# Fitting a nanobody to a bacterial GAF domain

A surface that mixes hydrocarbon with polar and charged groups poses a double problem: a binder must cover the greasy patches while supplying partners for the polar atoms it cuts off from water. The site examined here, formed by helices and loops of a bacterial GAF domain-containing protein, was such a surface. All structures and binding outcomes described below were computed rather than measured.

Target sequence: MFSFTTDPAQPKSQLYAELRSAALALTDGETDAVANMANLAALMWQFLPELNWAGFYRTINGELVLGPFCGKPACIRIPYGSGVCGTAAAQGETQMVADVHAFPGHIACDAESRSELVVPVIREGKVLAVIDLDSPRVSRFDEDDQAGVEALAAAIGERI

Starting nanobody (VHH): EVQLVESGGGLVQAGGSLRLSCAASGFTFSKNWMYWYRQAPGKQRVVVASIFSDGSTYYSNSVKGRFTISRDNAKNTVYLQMNSLKPEDTAVYYCARRLIYSDDSTLHWGQGTQVTVSS

Folding the sequences together gives this model.
Amino acid sequence: MFSFTTDPAQPKSQLYAELRSAALALTDGETDAVANMANLAALMWQFLPELNWAGFYRTINGELVLGPFCGKPACIRIPYGSGVCGTAAAQGETQMVADVHAFPGHIACDAESRSELVVPVIREGKVLAVIDLDSPRVSRFDEDDQAGVEALAAAIGERI
Amino acid sequence: EVQLVESGGGLVQAGGSLRLSCAASGFTFSKNWMYWYRQAPGKQRVVVASIFSDGSTYYSNSVKGRFTISRDNAKNTVYLQMNSLKPEDTAVYYCARRLIYSDDSTLHWGQGTQVTVSS
Repeated sequence: MFSFTTDPAQPKSQLYAELRSAALALTDGETDAVANMANLAALMWQFLPELNWAGFYRTINGELVLGPFCGKPACIRIPYGSGVCGTAAAQGETQMVADVHAFPGHIACDAESRSELVVPVIREGKVLAVIDLDSPRVSRFDEDDQAGVEALAAAIGERI
Repeated sequence: EVQLVESGGGLVQAGGSLRLSCAASGFTFSKNWMYWYRQAPGKQRVVVASIFSDGSTYYSNSVKGRFTISRDNAKNTVYLQMNSLKPEDTAVYYCARRLIYSDDSTLHWGQGTQVTVSS
């Protein structure tokens, strides 16, 4: 059983350095994308405080389809360009939303989510998935979270 | 039995350099994440630098560009090269290790070595 104790007092940049290294070690030598995404969702869940959802949406036939995650059941399919996740996928760019209730076109898959960070995983110029992190706290995510999750997405692009 | 023994601390003038060493035993050194922390008087113990099993490193903003962490797996030793030292670097420096993917991934600490930087 994998267990990891994080130090809540350490800087976010150190936390994300540990997360990235753990993610690479955990996925090393495994070729199945579903297995890797499942473990990566669990790893983000263990490392990052104050989340109510952590996981992936995968690009299938031009739309996002629910991938492995931790949290409550979520929307199964999200069109490109719709909601925070669909916008991140369509633009190929990170979306950091301080208050999802103020986001135009927000798709409310979980009524308790208040802030969201969505980072595309890009391989060969194409968005193959998005990492989606939700928090019940407004403004949970800042520039350190964005940089940390972007580094994670880049590191795991060949693993999922 | 895990043992971490720091050495190389001492008194140095501002602008000077020191190299800390941490000799490790009782575990498979190459598979562990190794850390340097420091604790200034009246302050909490904080991370200074980390070196992971794949050789990648992390530095706190206060030391980036001045400190270099390295490891020698053949000698089971981690080093901290500290250059351009400032009085605010005065602290007890602790070596620590963490074994990833284990039932017990908590940090294990050495006894610490004092570094004092005089102006």

Each trial mutated the best design so far, called the template, and was judged against it. Numbering ran sequentially along each chain rather than following an antibody scheme.

## Trial 1: Positions 58 and 103

The mutations were Y to G at position 58, in the binding loop CDR2, and D to E at position 103, in CDR3. Y58 had hydrogen-bonded to target S13 and lain against S13, Q14 and A17, whereas D103 had only grazed target M1 and S3.

Predicted affinity fell, and the starting design remained the template. The variant could not be placed reliably on the target. Removal of the tyrosine side chain was a plausible cause, but the two mutations were not separated.

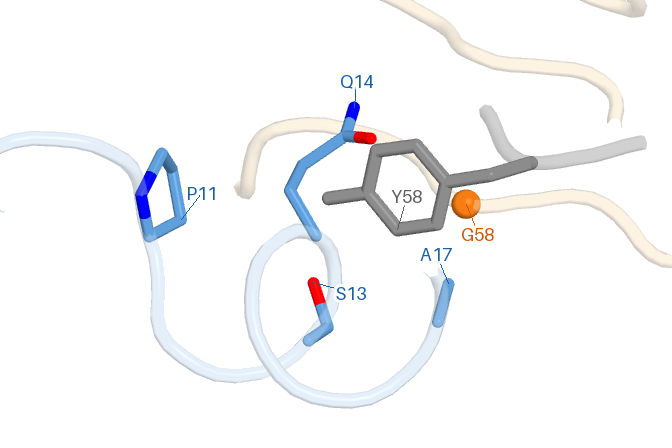
Y to G at position 58 is shown near target P11, S13, Q14 and A17, with the old residue gray, the new one orange and the target blue. Throughout, dashed lines are the polar contacts of just the one model drawn; the discussion ignores those that don't recur across predictions.

## Trial 2: Position 101

CDR3 received Y to L at position 101. The tyrosine had contacted target F2, A22, A25 and L26, hydrogen-bonding to the backbone of A22 and L26.

The modelled interaction became much stronger, and this variant became the template. L101 rested against target L26 alone. Nanobody S102 gained a backbone-to-backbone hydrogen bond with target S3, while nanobody W33 lost contact with target F4. Perhaps this nonpolar patch accommodated the tyrosine hydroxyl only at a cost in desolvation or loop strain, so that more contact had not meant a better fit.

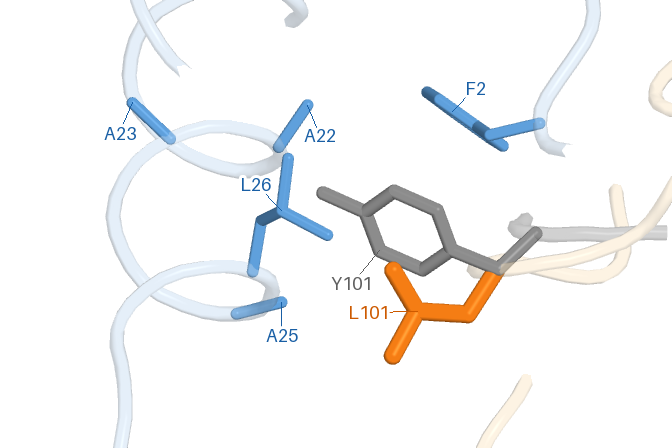
Y to L at position 101 is shown with target F2, A22, A23, A25 and L26.

## Trial 3: Positions 101 and 103

L to F at position 101 was combined with D to E at position 103. The leucine had leaned on target L26, and the aspartate had brushed target M1 and S3.

Predicted affinity rose, and both mutations were carried forward. F101 reached target F2, A22, L26 and L43, while E103 only skimmed target S3, and the backbone bond from nanobody S102 disappeared. A ring without a hydroxyl probably suited the hydrophobic patch, although a contribution from E103 could not be excluded.

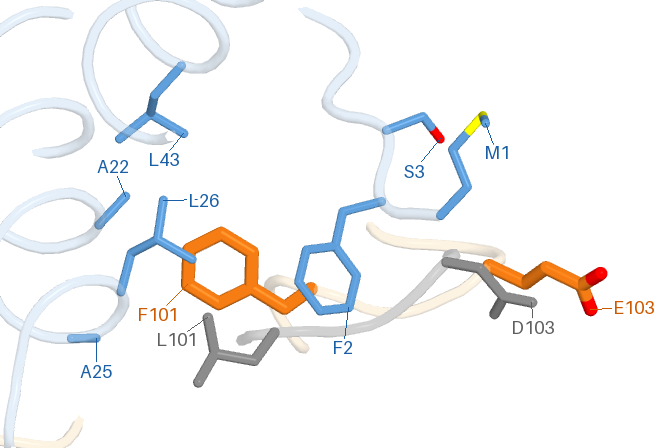
L to F at position 101 and D to E at position 103 appear with target residues including F2, S3, A22, L26 and L43.

## Trial 4: Position 98

The next mutation was R to Y at position 98, in CDR3. The arginine had lain against target F4 and formed a salt bridge with target E18.

The variant underperformed severely in silico and was set aside. Y98 made only glancing contact with target F4 and T5. Nanobody W33 gained a hydrogen bond to target S21 and nanobody I100 met target A22, but nanobody Y35 and V47 lost their packing against target E18 and P11, respectively. A neutral ring presumably could not replace the charge pairing.

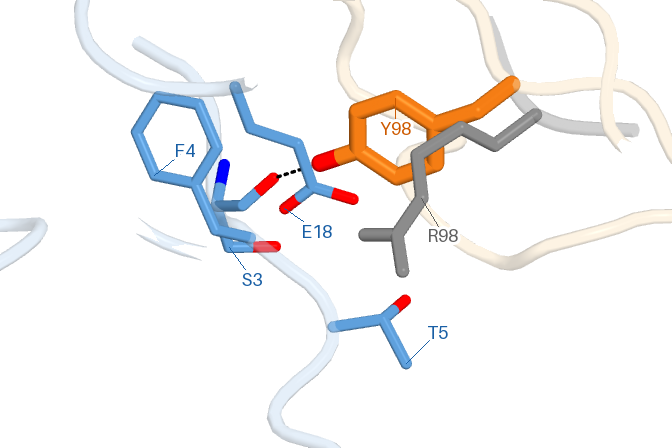
R to Y at position 98 is drawn beside target S3, F4, T5 and E18.

## Trial 5: Position 35

In CDR1, Y to E at position 35 replaced a side chain that had both pressed against target E18 and hydrogen-bonded to it.

Predicted affinity fell steeply, so the template was kept. No dependable model of the complex emerged. The likely difficulty was electrostatic, since the mutation exchanged a hydrogen-bond donor for a carboxylate beside the target's own negative charge.

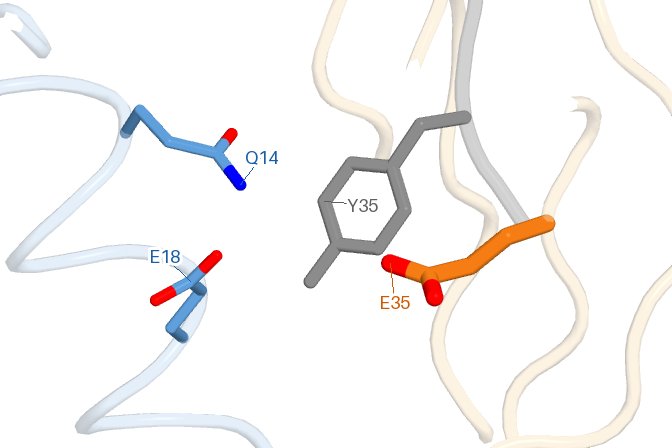
Y to E at position 35 appears with target Q14 and E18.

## Trial 6: Position 105

This trial introduced S to L at position 105, where the CDR3 serine had hydrogen-bonded to the backbone of target S3.

The result was a much weaker modelled interaction, and the serine stayed. L105 contacted target S3 and T5 without that bond, while nanobody I100 lost target F4 and nanobody F101 lost target A22. The bulkier side chain appeared to sacrifice a polar anchor and disturb neighboring parts of the loop.

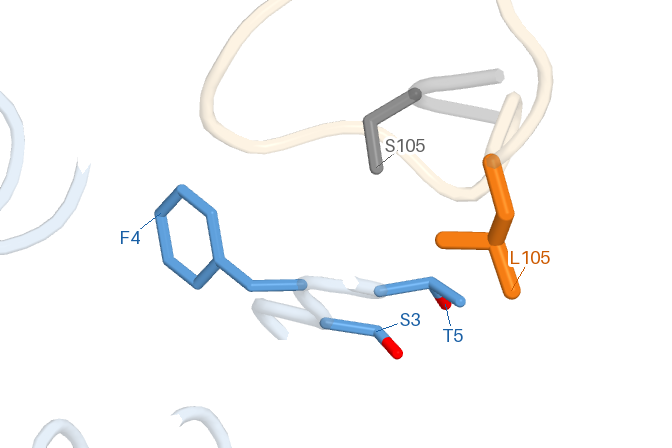
S to L at position 105 is shown alongside target S3, F4 and T5.

## Trial 7: Positions 52 and 102

F to L at position 52, in CDR2, accompanied S to I at position 102, in CDR3. F52 had covered A17, E18 and S21 on a target helix, while S102 had lightly touched target F2 and S3.

The pair greatly underperformed the template in silico and was dropped. Its binding geometry was too uncertain to interpret. Losing the flat ring or crowding CDR3 with a branched residue could each have been responsible.

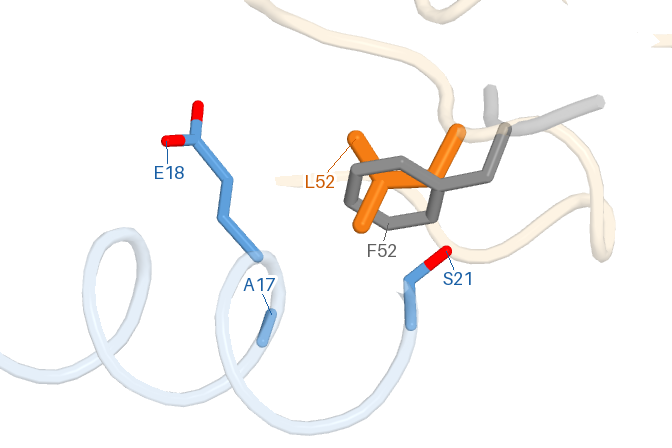
F to L at position 52 is drawn with target A17, E18 and S21.

## Trial 8: Position 98

R to L at position 98 put an aliphatic side chain in place of the arginine that had contacted target F4 and paired with target E18.

Predicted affinity dropped sharply, leaving the template unchanged. The variant had no well-defined placement on the target. With both an aromatic and an aliphatic replacement faring poorly, the position appeared to depend on arginine's charge and reach.

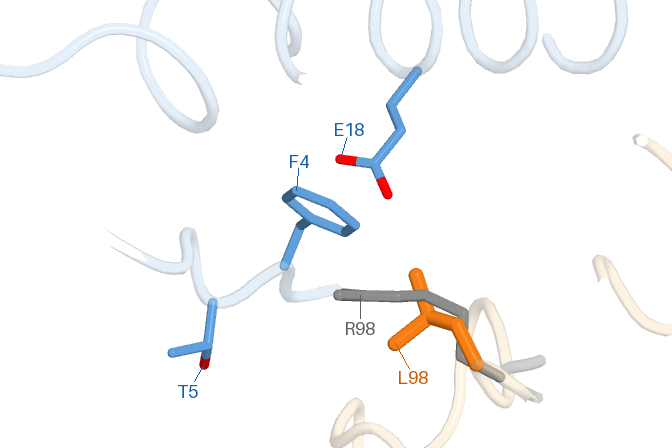
R to L at position 98 is shown near target F4, T5 and E18, with the variant superimposed on the earlier design's pose.

## Trial 9: Positions 56 and 100

The mutations were S to N at position 56, in CDR2, and I to W at position 100, in CDR3. S56 had grazed target S21, and I100 had rested on target F4.

The modelled interaction weakened greatly, and neither mutation was kept. N56 brushed target R20 and L24. W100 contacted target F4, A22 and L43, while nanobody F101 lost target A22. The large indole may have competed with its neighbor for the same patch, although its effect was not isolated.

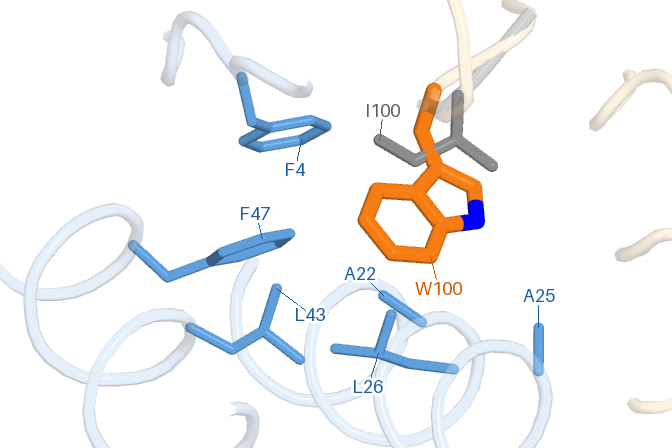
I to W at position 100 appears among target F4, A22, A25, L26, L43 and F47.

## Trial 10: Positions 100 and 101

I to V at position 100 was paired with F to M at position 101. The isoleucine had touched target F4, and the phenylalanine had spanned target F2, A22, L26 and L43.

This variant underperformed in silico, so the template stood. V100 made no persistent contact, and M101 met target F2, A25 and L26 but not A22 or L43. Poorer hydrophobic coverage at either position, or both, was the likely explanation.

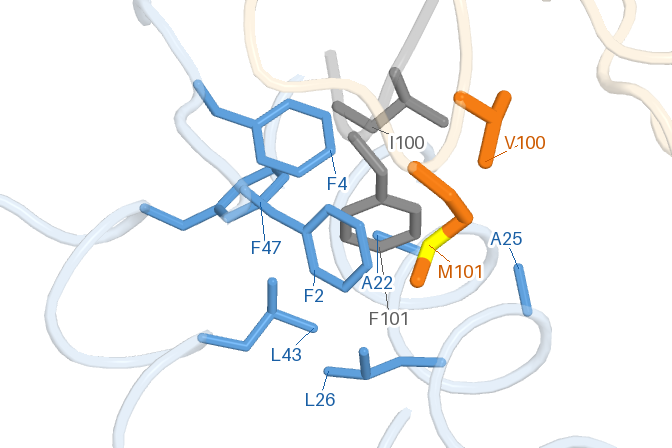
I to V at position 100 and F to M at position 101 are shown with target residues including F2, F4, A22, L26 and L43.

## Trial 11: Positions 33 and 58

Two aromatic residues were changed, W to F at position 33, in CDR1, and Y to W at position 58. W33 had covered target E18, S21 and A22. Y58 had lain along target S13, Q14 and A17, hydrogen-bonding to S13.

Predicted affinity declined, and the pair was discarded. Both new rings kept the old contacts, with F33 adding target F4 and W58 adding target P11, which nanobody V47 lost. Nanobody D54 gained a salt bridge to target R20, and nanobody S56 and S105 gained hydrogen bonds to target S21 and the T5 backbone, respectively. This richer set of contacts did not explain the decline.

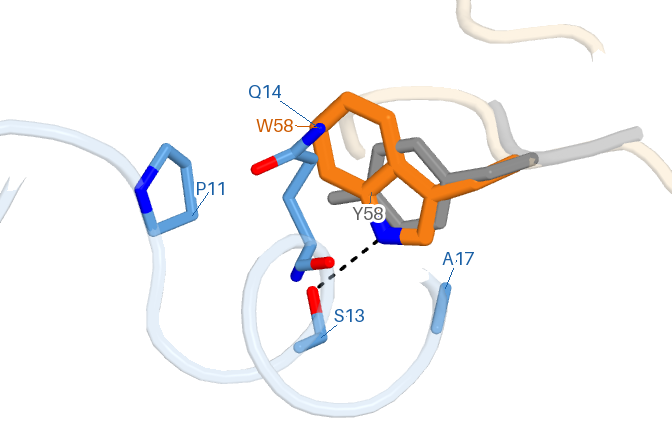
Y to W at position 58 is drawn beside target P11, S13, Q14 and A17.

## Trial 12: Position 58

Y to R at position 58 replaced the ring that had sat on target S13, Q14 and A17 and bonded to S13.

The modelled interaction grew weaker, and tyrosine was retained. R58 hydrogen-bonded to target S13 and Q14 and lay against Q14 and A17. Nanobody I100 gained target A22, while nanobody V47 lost target P11. Hydrogen bonds from a flexible chain apparently did not compensate for the fit of the rigid ring.

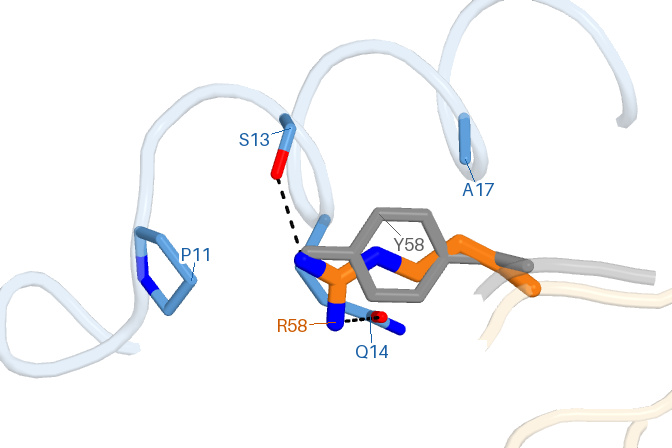
Y to R at position 58 appears with target P11, S13, Q14 and A17.

## Trial 13: Position 58

The same tyrosine, with its hydrogen bond to target S13 and its packing along that helix, was next mutated Y to V at position 58.

A large fall in predicted affinity left the template in place. V58 kept target Q14 and A17 but lost S13. Nanobody F101 gained target F4, and nanobody S105 and T106 engaged target T5, whereas nanobody V47 and R98 lost target P11 and F4, respectively. Valine was probably too short to reach S13, and the interface seemed to shift in response.

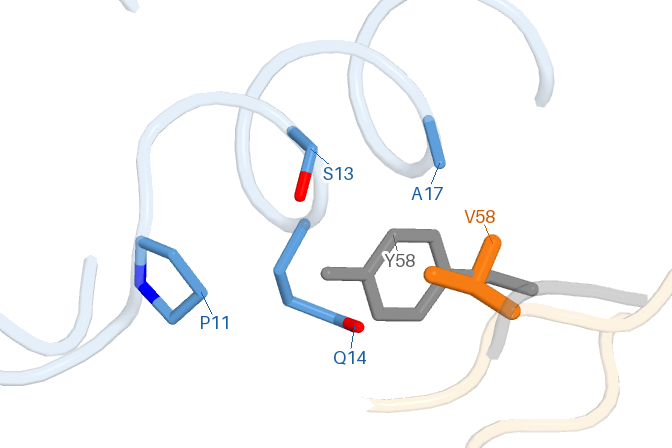
Y to V at position 58 is shown near target P11, S13, Q14 and A17.

## Trial 14: Positions 33 and 35

CDR1 received W to T at position 33 and Y to H at position 35. W33 had contacted target E18, S21 and A22, and Y35 had touched and hydrogen-bonded to target E18.

In silico, the variant underperformed by a wide margin and was not adopted. No trustworthy bound arrangement was found. Shrinking both rings plausibly dismantled the enclosure around target E18, although the share of each mutation remained unknown.

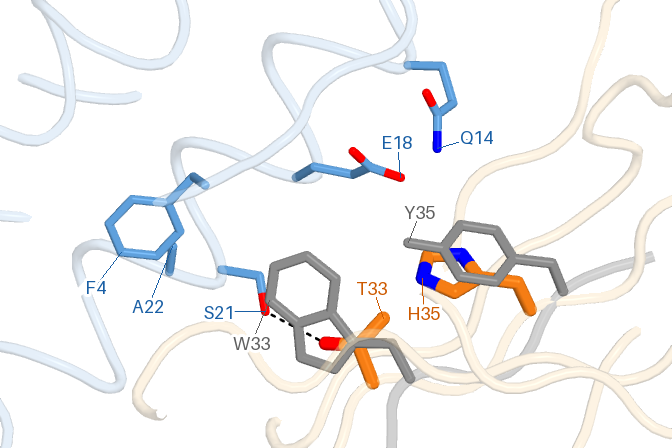
W to T at position 33 and Y to H at position 35 are drawn with target F4, Q14, E18, S21 and A22.

## Trial 15: Positions 58 and 103

Y to I at position 58 was combined with E to D at position 103. Y58 had bonded to target S13 and covered S13, Q14 and A17, while E103 had skimmed target S3.

Predicted affinity fell, and the template was retained. I58 preserved the packing but lacked the hydrogen bond, D103 grazed target M1 and S3, and nanobody V47 again lost target P11. The missing phenol group offered a reasonable explanation, though position 103 may also have mattered.

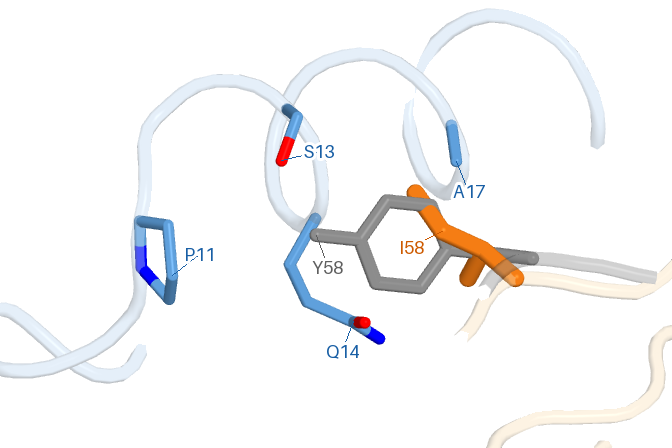
Y to I at position 58 appears beside target P11, S13, Q14 and A17.

## The best design and the target's preferences

The best design came from trial 3 and differed from the start by Y to F at position 101 and D to E at position 103. It far outperformed the start in silico, and its interface was predicted with moderate confidence.

Final nanobody: EVQLVESGGGLVQAGGSLRLSCAASGFTFSKNWMYWYRQAPGKQRVVVASIFSDGSTYYSNSVKGRFTISRDNAKNTVYLQMNSLKPEDTAVYYCARRLIFSEDSTLHWGQGTQVTVSS

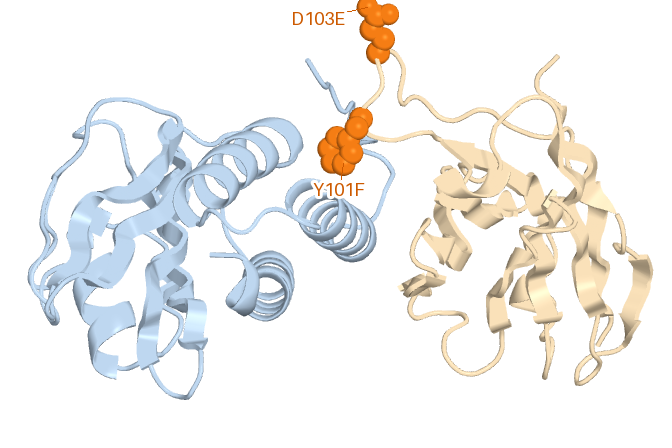
The whole final complex is shown with the target pale blue, the nanobody pale orange and the side chains that differ from the start as orange spheres.

The predictions favored a nonpolar residue at nanobody position 101, with phenylalanine covering target F2, A22, L26 and L43 in the best design. Around target E18, they favored the positive charge of nanobody R98 and the neutral hydrogen-bond donor Y35. Tyrosine at nanobody position 58 combined flat packing with a bond to target S13, and a small serine at position 105 suited the target S3 backbone. Paired mutations gave less direct support for keeping the nanobody's aromatic W33 and F52 and its medium-sized I100.

The changes to avoid, according to the predictions, were an acid at position 35, an uncharged residue at 98, bulk at 105 and replacement of the tyrosine at 58, even where the substitute added contacts.